The target is an N-acetyltransferase domain-containing protein.

Target sequence: MTTSLGPTLETARLILRPPLQADLDAWAAFQADAENVKFVGGATPRSATWRGMASVAGSWALQGFGMFSVIEKESGRWIGRLGPWQPAEWPGTEVGWGLVREVQGKGYATEGASAAMDWAIDHLGWTDIIHCIDPDNVASQKVAERLGSRNRGPGRMPPPFQDAPIDLWGQTAAEWKARRR

Starting binder sequence: NELVEFLKEQIEEAAAAGENVFDAADILHKLLEALRESGSITEDEYFDYSEIMYDFAFELYEKNGKNFLRR

Predicted complex (target, then binder):
């Protein structure tokens, strides 16, 4: 029996669960596509992707939260990752997202991020949610707007990414809860 | 926007008929793909309209088909 790093969340169309070694091929293909990741550090080789997956798993082990692998129920396929993320010196309690190009336009980022935000607020006690979004990343800005978040102005990423142009989008847990009802 | 309102109307009709709103949205997504391929809408419009449609379907699904908050 494999011990789970964290919960499995379910939405109408998605399964959100901590990463598994079996996700590596799909995650590596995602990270290798420069368009998928141009606003989050650019394309990386498979070996770097494995280290990134290990850091997500480590976040679960060390902090009790991390990003989820996103599985589309209908196909059973890994289609991206999203969820809570707050490594050392992060500008806040972030819920972020990144999905493969072929599923863009299907509302999955909003659906998955909504479940992750519910979980972070209810189970982690987070009182504020941010999204670190490049000012040129219009698609992610629209997702943030659909979630009800607002652009709070420029933010600063920790080293070595302190020169990345980033706006902090966000909303309070109270605002999110009011929106959900 | 007439196209967005048409999409929402179709999703509402599916919900009223007791049909799966995401199956309806998937069919309408094919229409949006065809409109993009023909040049009738831009790539940006295609993604925006599709996202609006699926968000609407999700709202209807949560409101009418799921009652998780009432346990």
């Amino acid at each position: 029996m494999t011990t789970s790093l964290g919960p499995t969340l379910e939405t109408a169309r998605l399964i959100l669960r901590p990463p598994l070694q079996a996700d590596l091929d799909a995650w590596a293909a995602f990270q290798a596509d420069a368009e998928n990741v141009k606003f989050v550090g650019g394309a990386t080789p498979r070996s770097a992707t494995w280290r990134g997956m290990a850091s997500v798993a480590g976040s679960w082990a060390l902090q009790g939260f991390g990003m989820f692998s996103v599985i589309e129920k209908e196909s059973g396929r890994w289609i991206g990752r999203l969820g809570p993320w707050q490594p050392a010196e992060w500008p806040g309690t972030e819920v972020g997202w990144g999905l493969v190009r072929e599923v863009q336009g299907k509302g999955y980022a909003t659906e998955g991020a909504s479940a992750a935000m519910d979980w972070a607020i209810d189970h982690l006690g987070w009182t504020d949610i941010i999204h670190c979004i490049d000012p040129d990343n219009v698609a992610s800005q629209k997702v943030a707007e659909r979630l009800g978040s607002r652009n709070r102005g420029p933010g600063r990423m920790p080293p070595p990414f302190q020169d990345a142009p980033i706006d902090l989008w966000g909303q309070t847990a109270a605002e999110w809860k009011a929106r959900r009802r | 926007n007439e196209l967005v309102e048409f999409l929402k109307e179709q999703i509402e009709e599916a919900a009223a008929a007791g049909e799966n709103v995401f199956d309806a949205a998937d069919i309408l997504h094919k229409l949006l793909e065809a409109l993009r391929e023909s040049g009738s809408i831009t790539e940006d419009e295609y993604f925006d309209y599709s996202e609006i449609m699926y968000d609407f379907a999700f709202e209807l699904y949560e409101k009418n088909g799921k009652n998780f908050l009432r346990r």

Every structure and outcome here reflects how a prediction model sees the interface, and none comes from a laboratory measurement.

## Candidate 1

Mutating the starting binder with F22V/E51Q is predicted to destabilize the complex severely. Binder F22 originally rests against target A12 and R13, while binder E51 hydrogen-bonds to the backbone of the target's G105–G107 loop. Valine offers less packing surface, and glutamine lacks the charge that suits backbone NH groups. Either loss could matter, but the mutant cannot be placed reliably. The starting design remains the reference, the best binder so far.

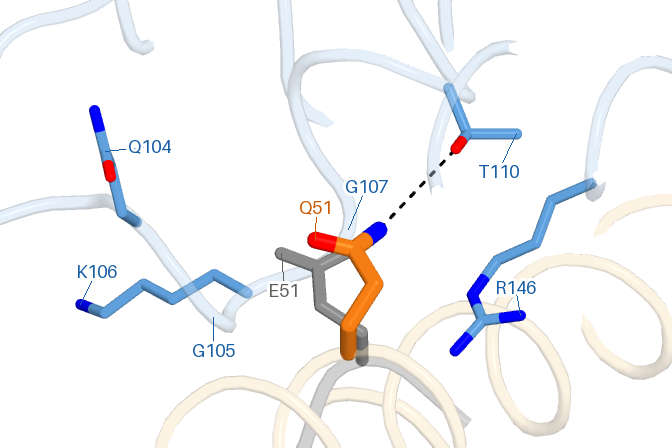
E51Q beside target Q104–G107, T110 and R146, with the old side chain gray, the new one orange and target residues blue. Here and below, any dashes link polar atoms that lie close in one sampled model; the discussion ignores those that don't recur across predictions.

## Candidate 2

E51L/Y54I is expected to hurt badly. Leucine's side chain cannot hydrogen-bond to the target loop, and isoleucine lacks the flat ring that binder Y54 lays against target G105 and K106. No dependable binding mode emerges, plausibly because both holds on the loop change together.

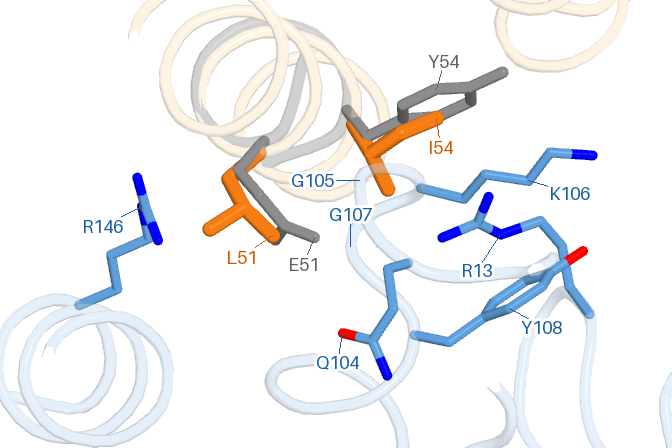
E51L/Y54I laid onto the reference pose, near target R13, Q104–Y108 and R146.

## Candidate 3

With Y54H/K66E, the modelled interface deteriorates sharply. Binder K66 lies in a loop with no consistent target contact, so suspicion falls on the smaller, more polar ring at position 54. That is only an inference, since the charge reversal comes with it and the new contacts are uncertain.

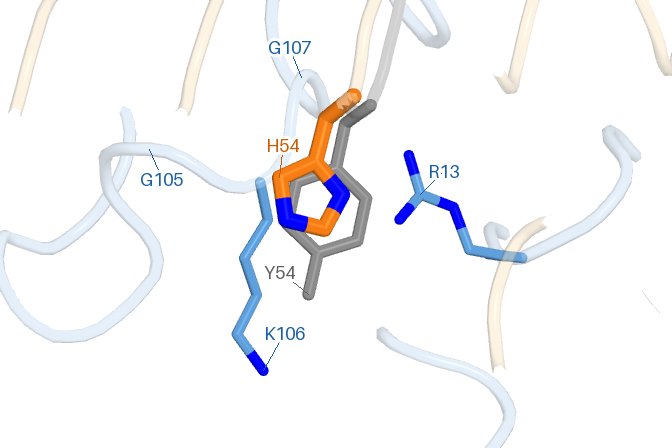
Y54H with target R13 and G105–G107.

## Candidate 4

H29D/D48W is predicted to be strongly destabilizing. Binder H29, on helix 2, only grazes target K106, whereas D48, on helix 3, forms salt bridges with target K142 and R146. Bulky, neutral tryptophan cannot replace those pairings, which may be why the binder finds no clear position.

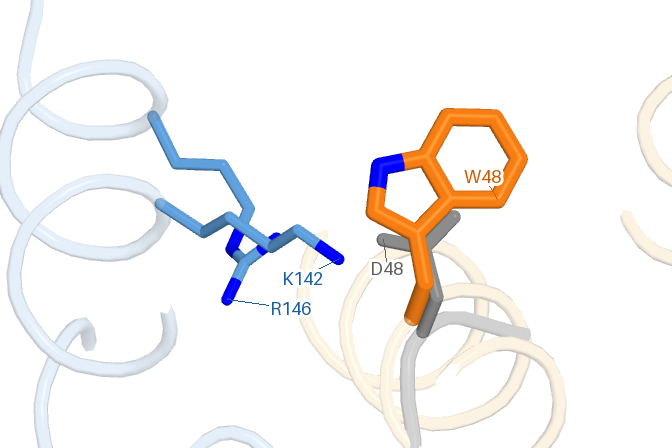
D48W with target K142 and R146.

## Candidate 5

The pair S50T/D55E is expected to hurt greatly. In the reference, binder S50 hydrogen-bonds to the backbone of target G105, and binder D55 touches target T110 and pairs with R146. Both mutations keep the functional group but add a carbon. Crowding is a reasonable guess, though the mutant's placement is too uncertain to show it.

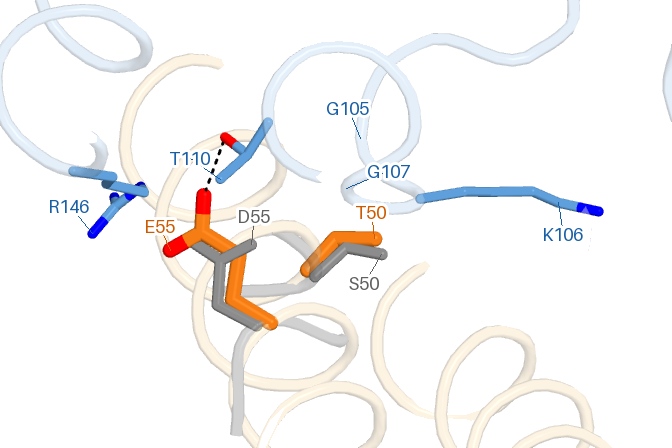
S50T/D55E near target G105–G107, T110 and R146.

## Candidate 6

F47L/E51D leaves the modelled interface about as good as before. Leucine lies against target Q104, as phenylalanine does. The shorter acid at binder position 51 gives up the hydrogen bond to target G105, keeps those to K106 and G107, and gains a salt bridge with R146. These changes may offset one another, and neither mutation is adopted here.

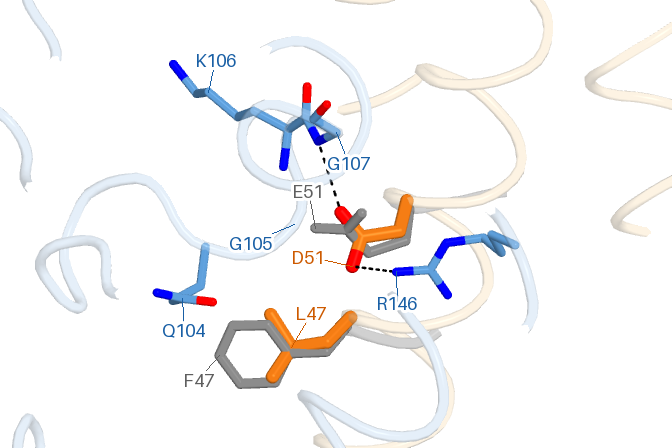
F47L/E51D beside target Q104–G107 and R146.

## Candidate 7

A large destabilization is predicted for F47Y/Y54A. Alanine removes the ring covering target G105 and K106, while tyrosine adds a hydroxyl to the ring beside target Q104. The lost ring seems the likelier cause, although there is no trustworthy arrangement to inspect.

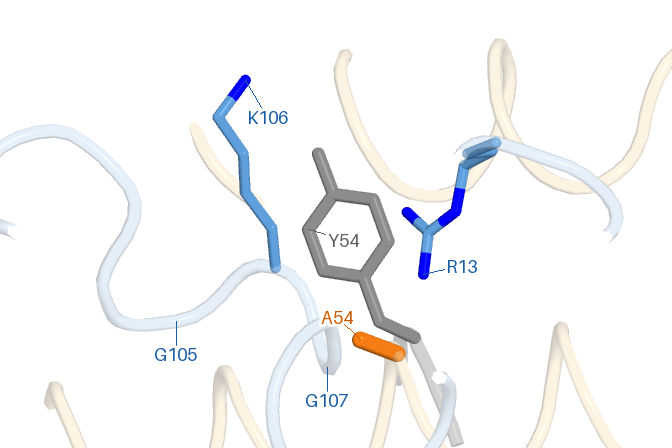
Y54A with target R13 and G105–G107.

## Candidate 8

With E51D/D55T, the modelled interface improves. Binder D51 again hydrogen-bonds to the target loop and pairs with R146. Binder T55 still touches R146, but loses the old salt bridge and the contact with target T110. Elsewhere, binder D26 no longer sits close to the similarly charged target E74.

Perhaps an acid at 55 becomes dispensable once D51 engages R146, though neither mutation is tested alone. Both carry forward in the new reference.

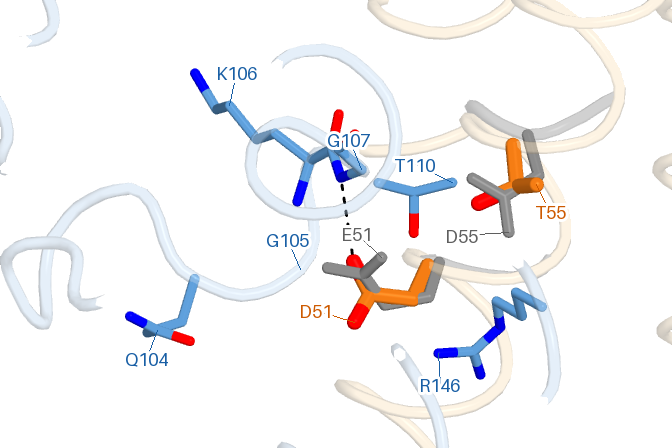
E51D/D55T near target Q104–G107, T110 and R146.

## Candidate 9

Y61R/E62V is expected to hurt. In the reference, binder Y61 leans on target A12, and binder E62 forms a salt bridge with target R180. Their replacements hardly reach those partners, and the binder shifts. A ring probably suits alanine's small nonpolar surface better than arginine does, and valine has no charge to offer R180.

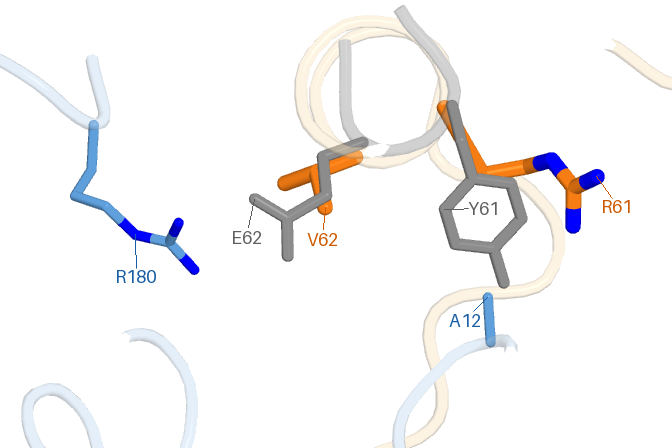
Y61R/E62V with target A12 and R180.

## Candidate 10

Predicted stability is essentially unchanged by F58Y/K63E. The ring at binder position 58 stays against target E111 and now also meets A12, while position 63 loses a faint contact with target R181. The extra hydroxyl appears to be tolerated, but the reference stays as it is.

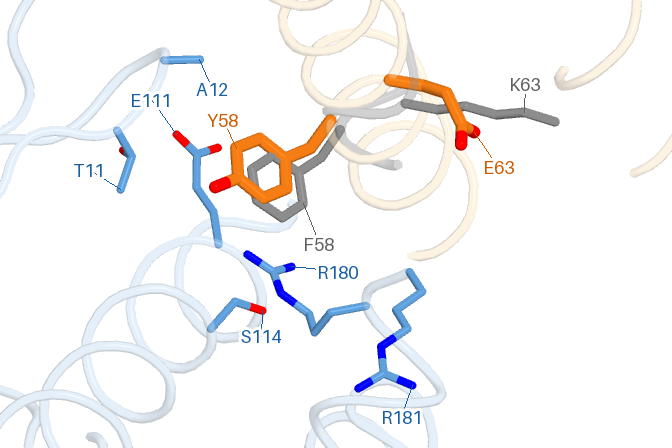
F58Y/K63E among target T11, A12, E111, S114, R180 and R181.

## Candidate 11

The modelled interface deteriorates drastically under F22Q/S50T. Glutamine replaces the ring against target A12 and R13 with a flexible polar group, and threonine adds a branch beside target G105. The binder's position becomes unclear. Both sites also feature in earlier setbacks, always alongside another mutation, so the blame cannot be divided.

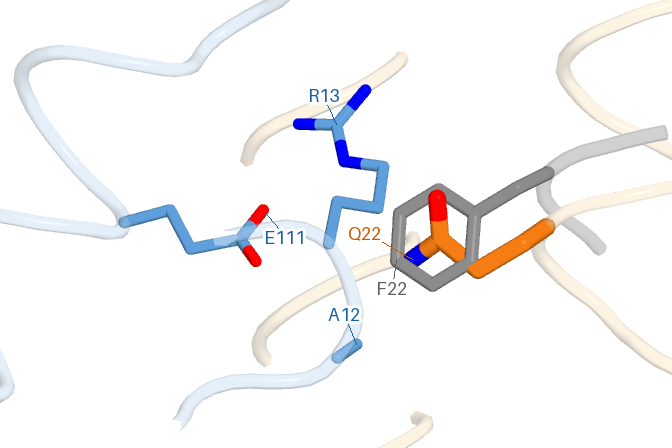
F22Q with target A12, R13 and E111.

## Candidate 12

F47M/D51L is predicted to destabilize the complex greatly. Methionine keeps a nonpolar side chain at the position facing target Q104, but leucine can reproduce neither D51's hydrogen bonds to the loop nor its salt bridge with target R146. Losing the acid is the more plausible reason that no convincing complex forms in the model.

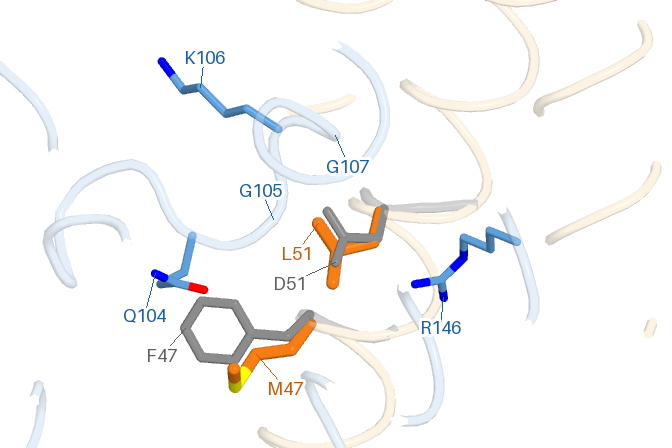
F47M/D51L superimposed on the reference pose, beside target Q104–G107 and R146.

## Candidate 13

I27E/F47L is expected to help. Binder position 27, on helix 2, has no persistent target contact before or after, and L47 simply preserves the packing against target Q104. The contacts do not explain the gain, and F47L is also part of the neutral sixth candidate. Both mutations join E51D/D55T in the reference.

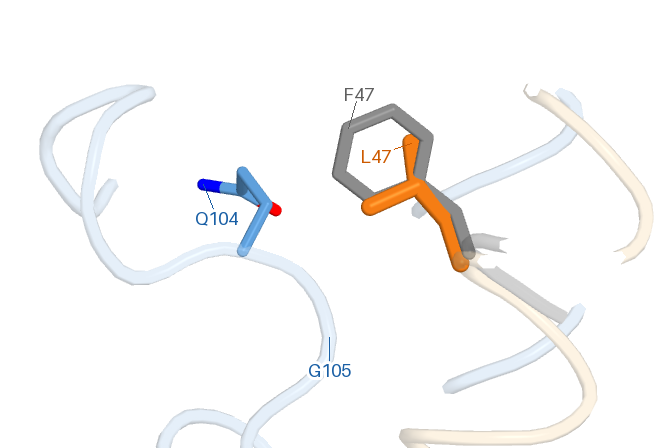
F47L with target Q104 and G105.

## Candidate 14

S50G/N67K is predicted to stabilize the complex. Glycine gives up serine's hydrogen bond and only brushes target G105, while binder position 67, in a loop, has no steady partner either way. Binder L47 now reaches G105 too, although binder D26 is again near target E74.

In this model, the backbones of binder D51 and target G105 also share a hydrogen bond. Removing a side chain may let helix 3 settle closer to the loop, but a contribution from K67 cannot be excluded. This candidate becomes the reference.

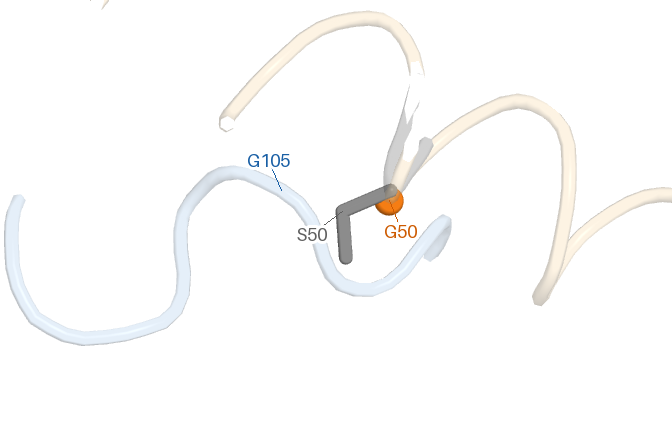
S50G beside target G105.

## Candidate 15

With D51Q/Y54D, the modelled interface deteriorates severely. Glutamine removes the charge that engages the target loop and R146, and aspartate removes the ring against target K106. The binder has no well-defined placement, suggesting that an acid at 54 cannot make up for these losses.

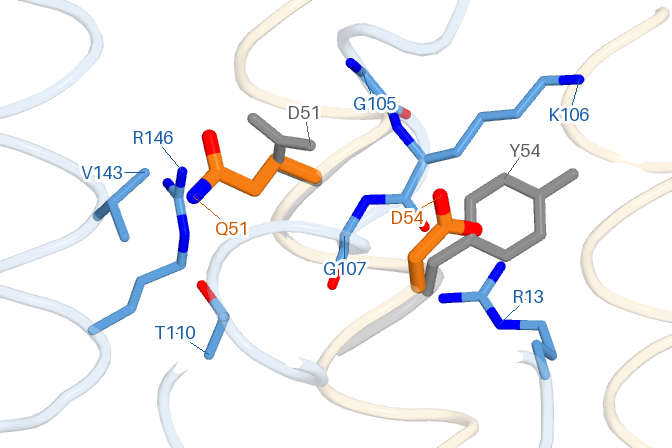
D51Q/Y54D laid onto the reference pose, near target R13, G105–G107, T110, V143 and R146.

## Candidate 16

D48E/L69V is expected to make little difference. Binder E48 keeps the packing and salt bridge with target K142 but no longer pairs with R146, which may matter little with binder D51 available to do so. Position 69, in a binder loop, makes no lasting contact in either form. The reference is retained.

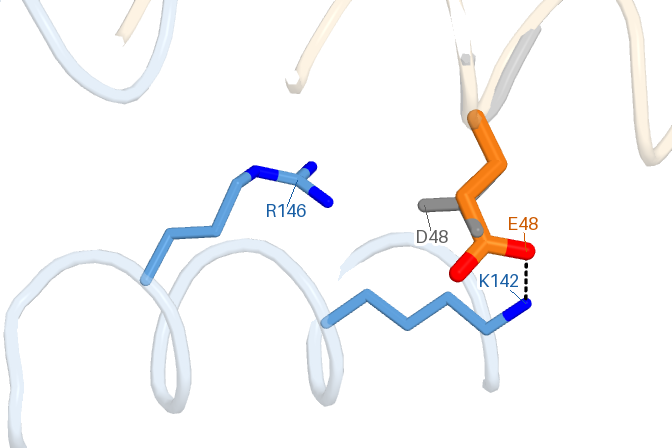
D48E with target K142 and R146.

## What the predictions favor

The best design is candidate 14, carrying I27E/F47L/S50G/E51D/D55T/N67K. Its interface is modelled with confidence and is predicted to be far better than the starting one.

Final binder sequence: NELVEFLKEQIEEAAAAGENVFDAADELHKLLEALRESGSITEDEYLDYGDIMYTFAFELYEKNGKKFLRR

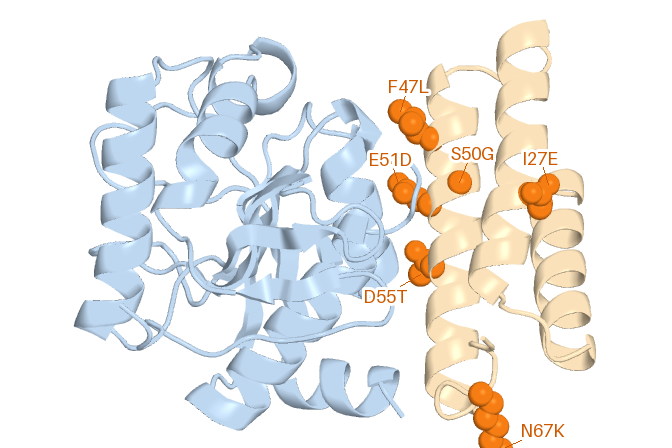
The whole final complex, with the target pale blue, the binder pale orange and side chains that differ from the start as orange spheres.

The predictions favor a binder whose helix 3 lies along the target's Q104–G107 loop. At its center is an acid at binder position 51, where aspartate can engage both the loop backbone and target R146. Around it, the best design has small residues, glycine at 50 and threonine at 55, and a nonpolar leucine at 47 against target Q104 and G105. Further acids meet the target's positive charges: aspartate or glutamate at 48 for K142, and glutamate at 62 for R180.

Aromatic rings supply the surrounding packing: binder F22 against target A12 and R13, Y54 against K106, phenylalanine or tyrosine at 58 against E111, and Y61 against A12.

The predictions disfavor removing the acids at 48, 51 or 62, replacing the large rings at 22, 54 or 61, and adding bulk at 50 or 55. Because every candidate changes two residues, these cautions are inferences, best supported at positions 51 and 54, where several different replacements accompany large predicted losses.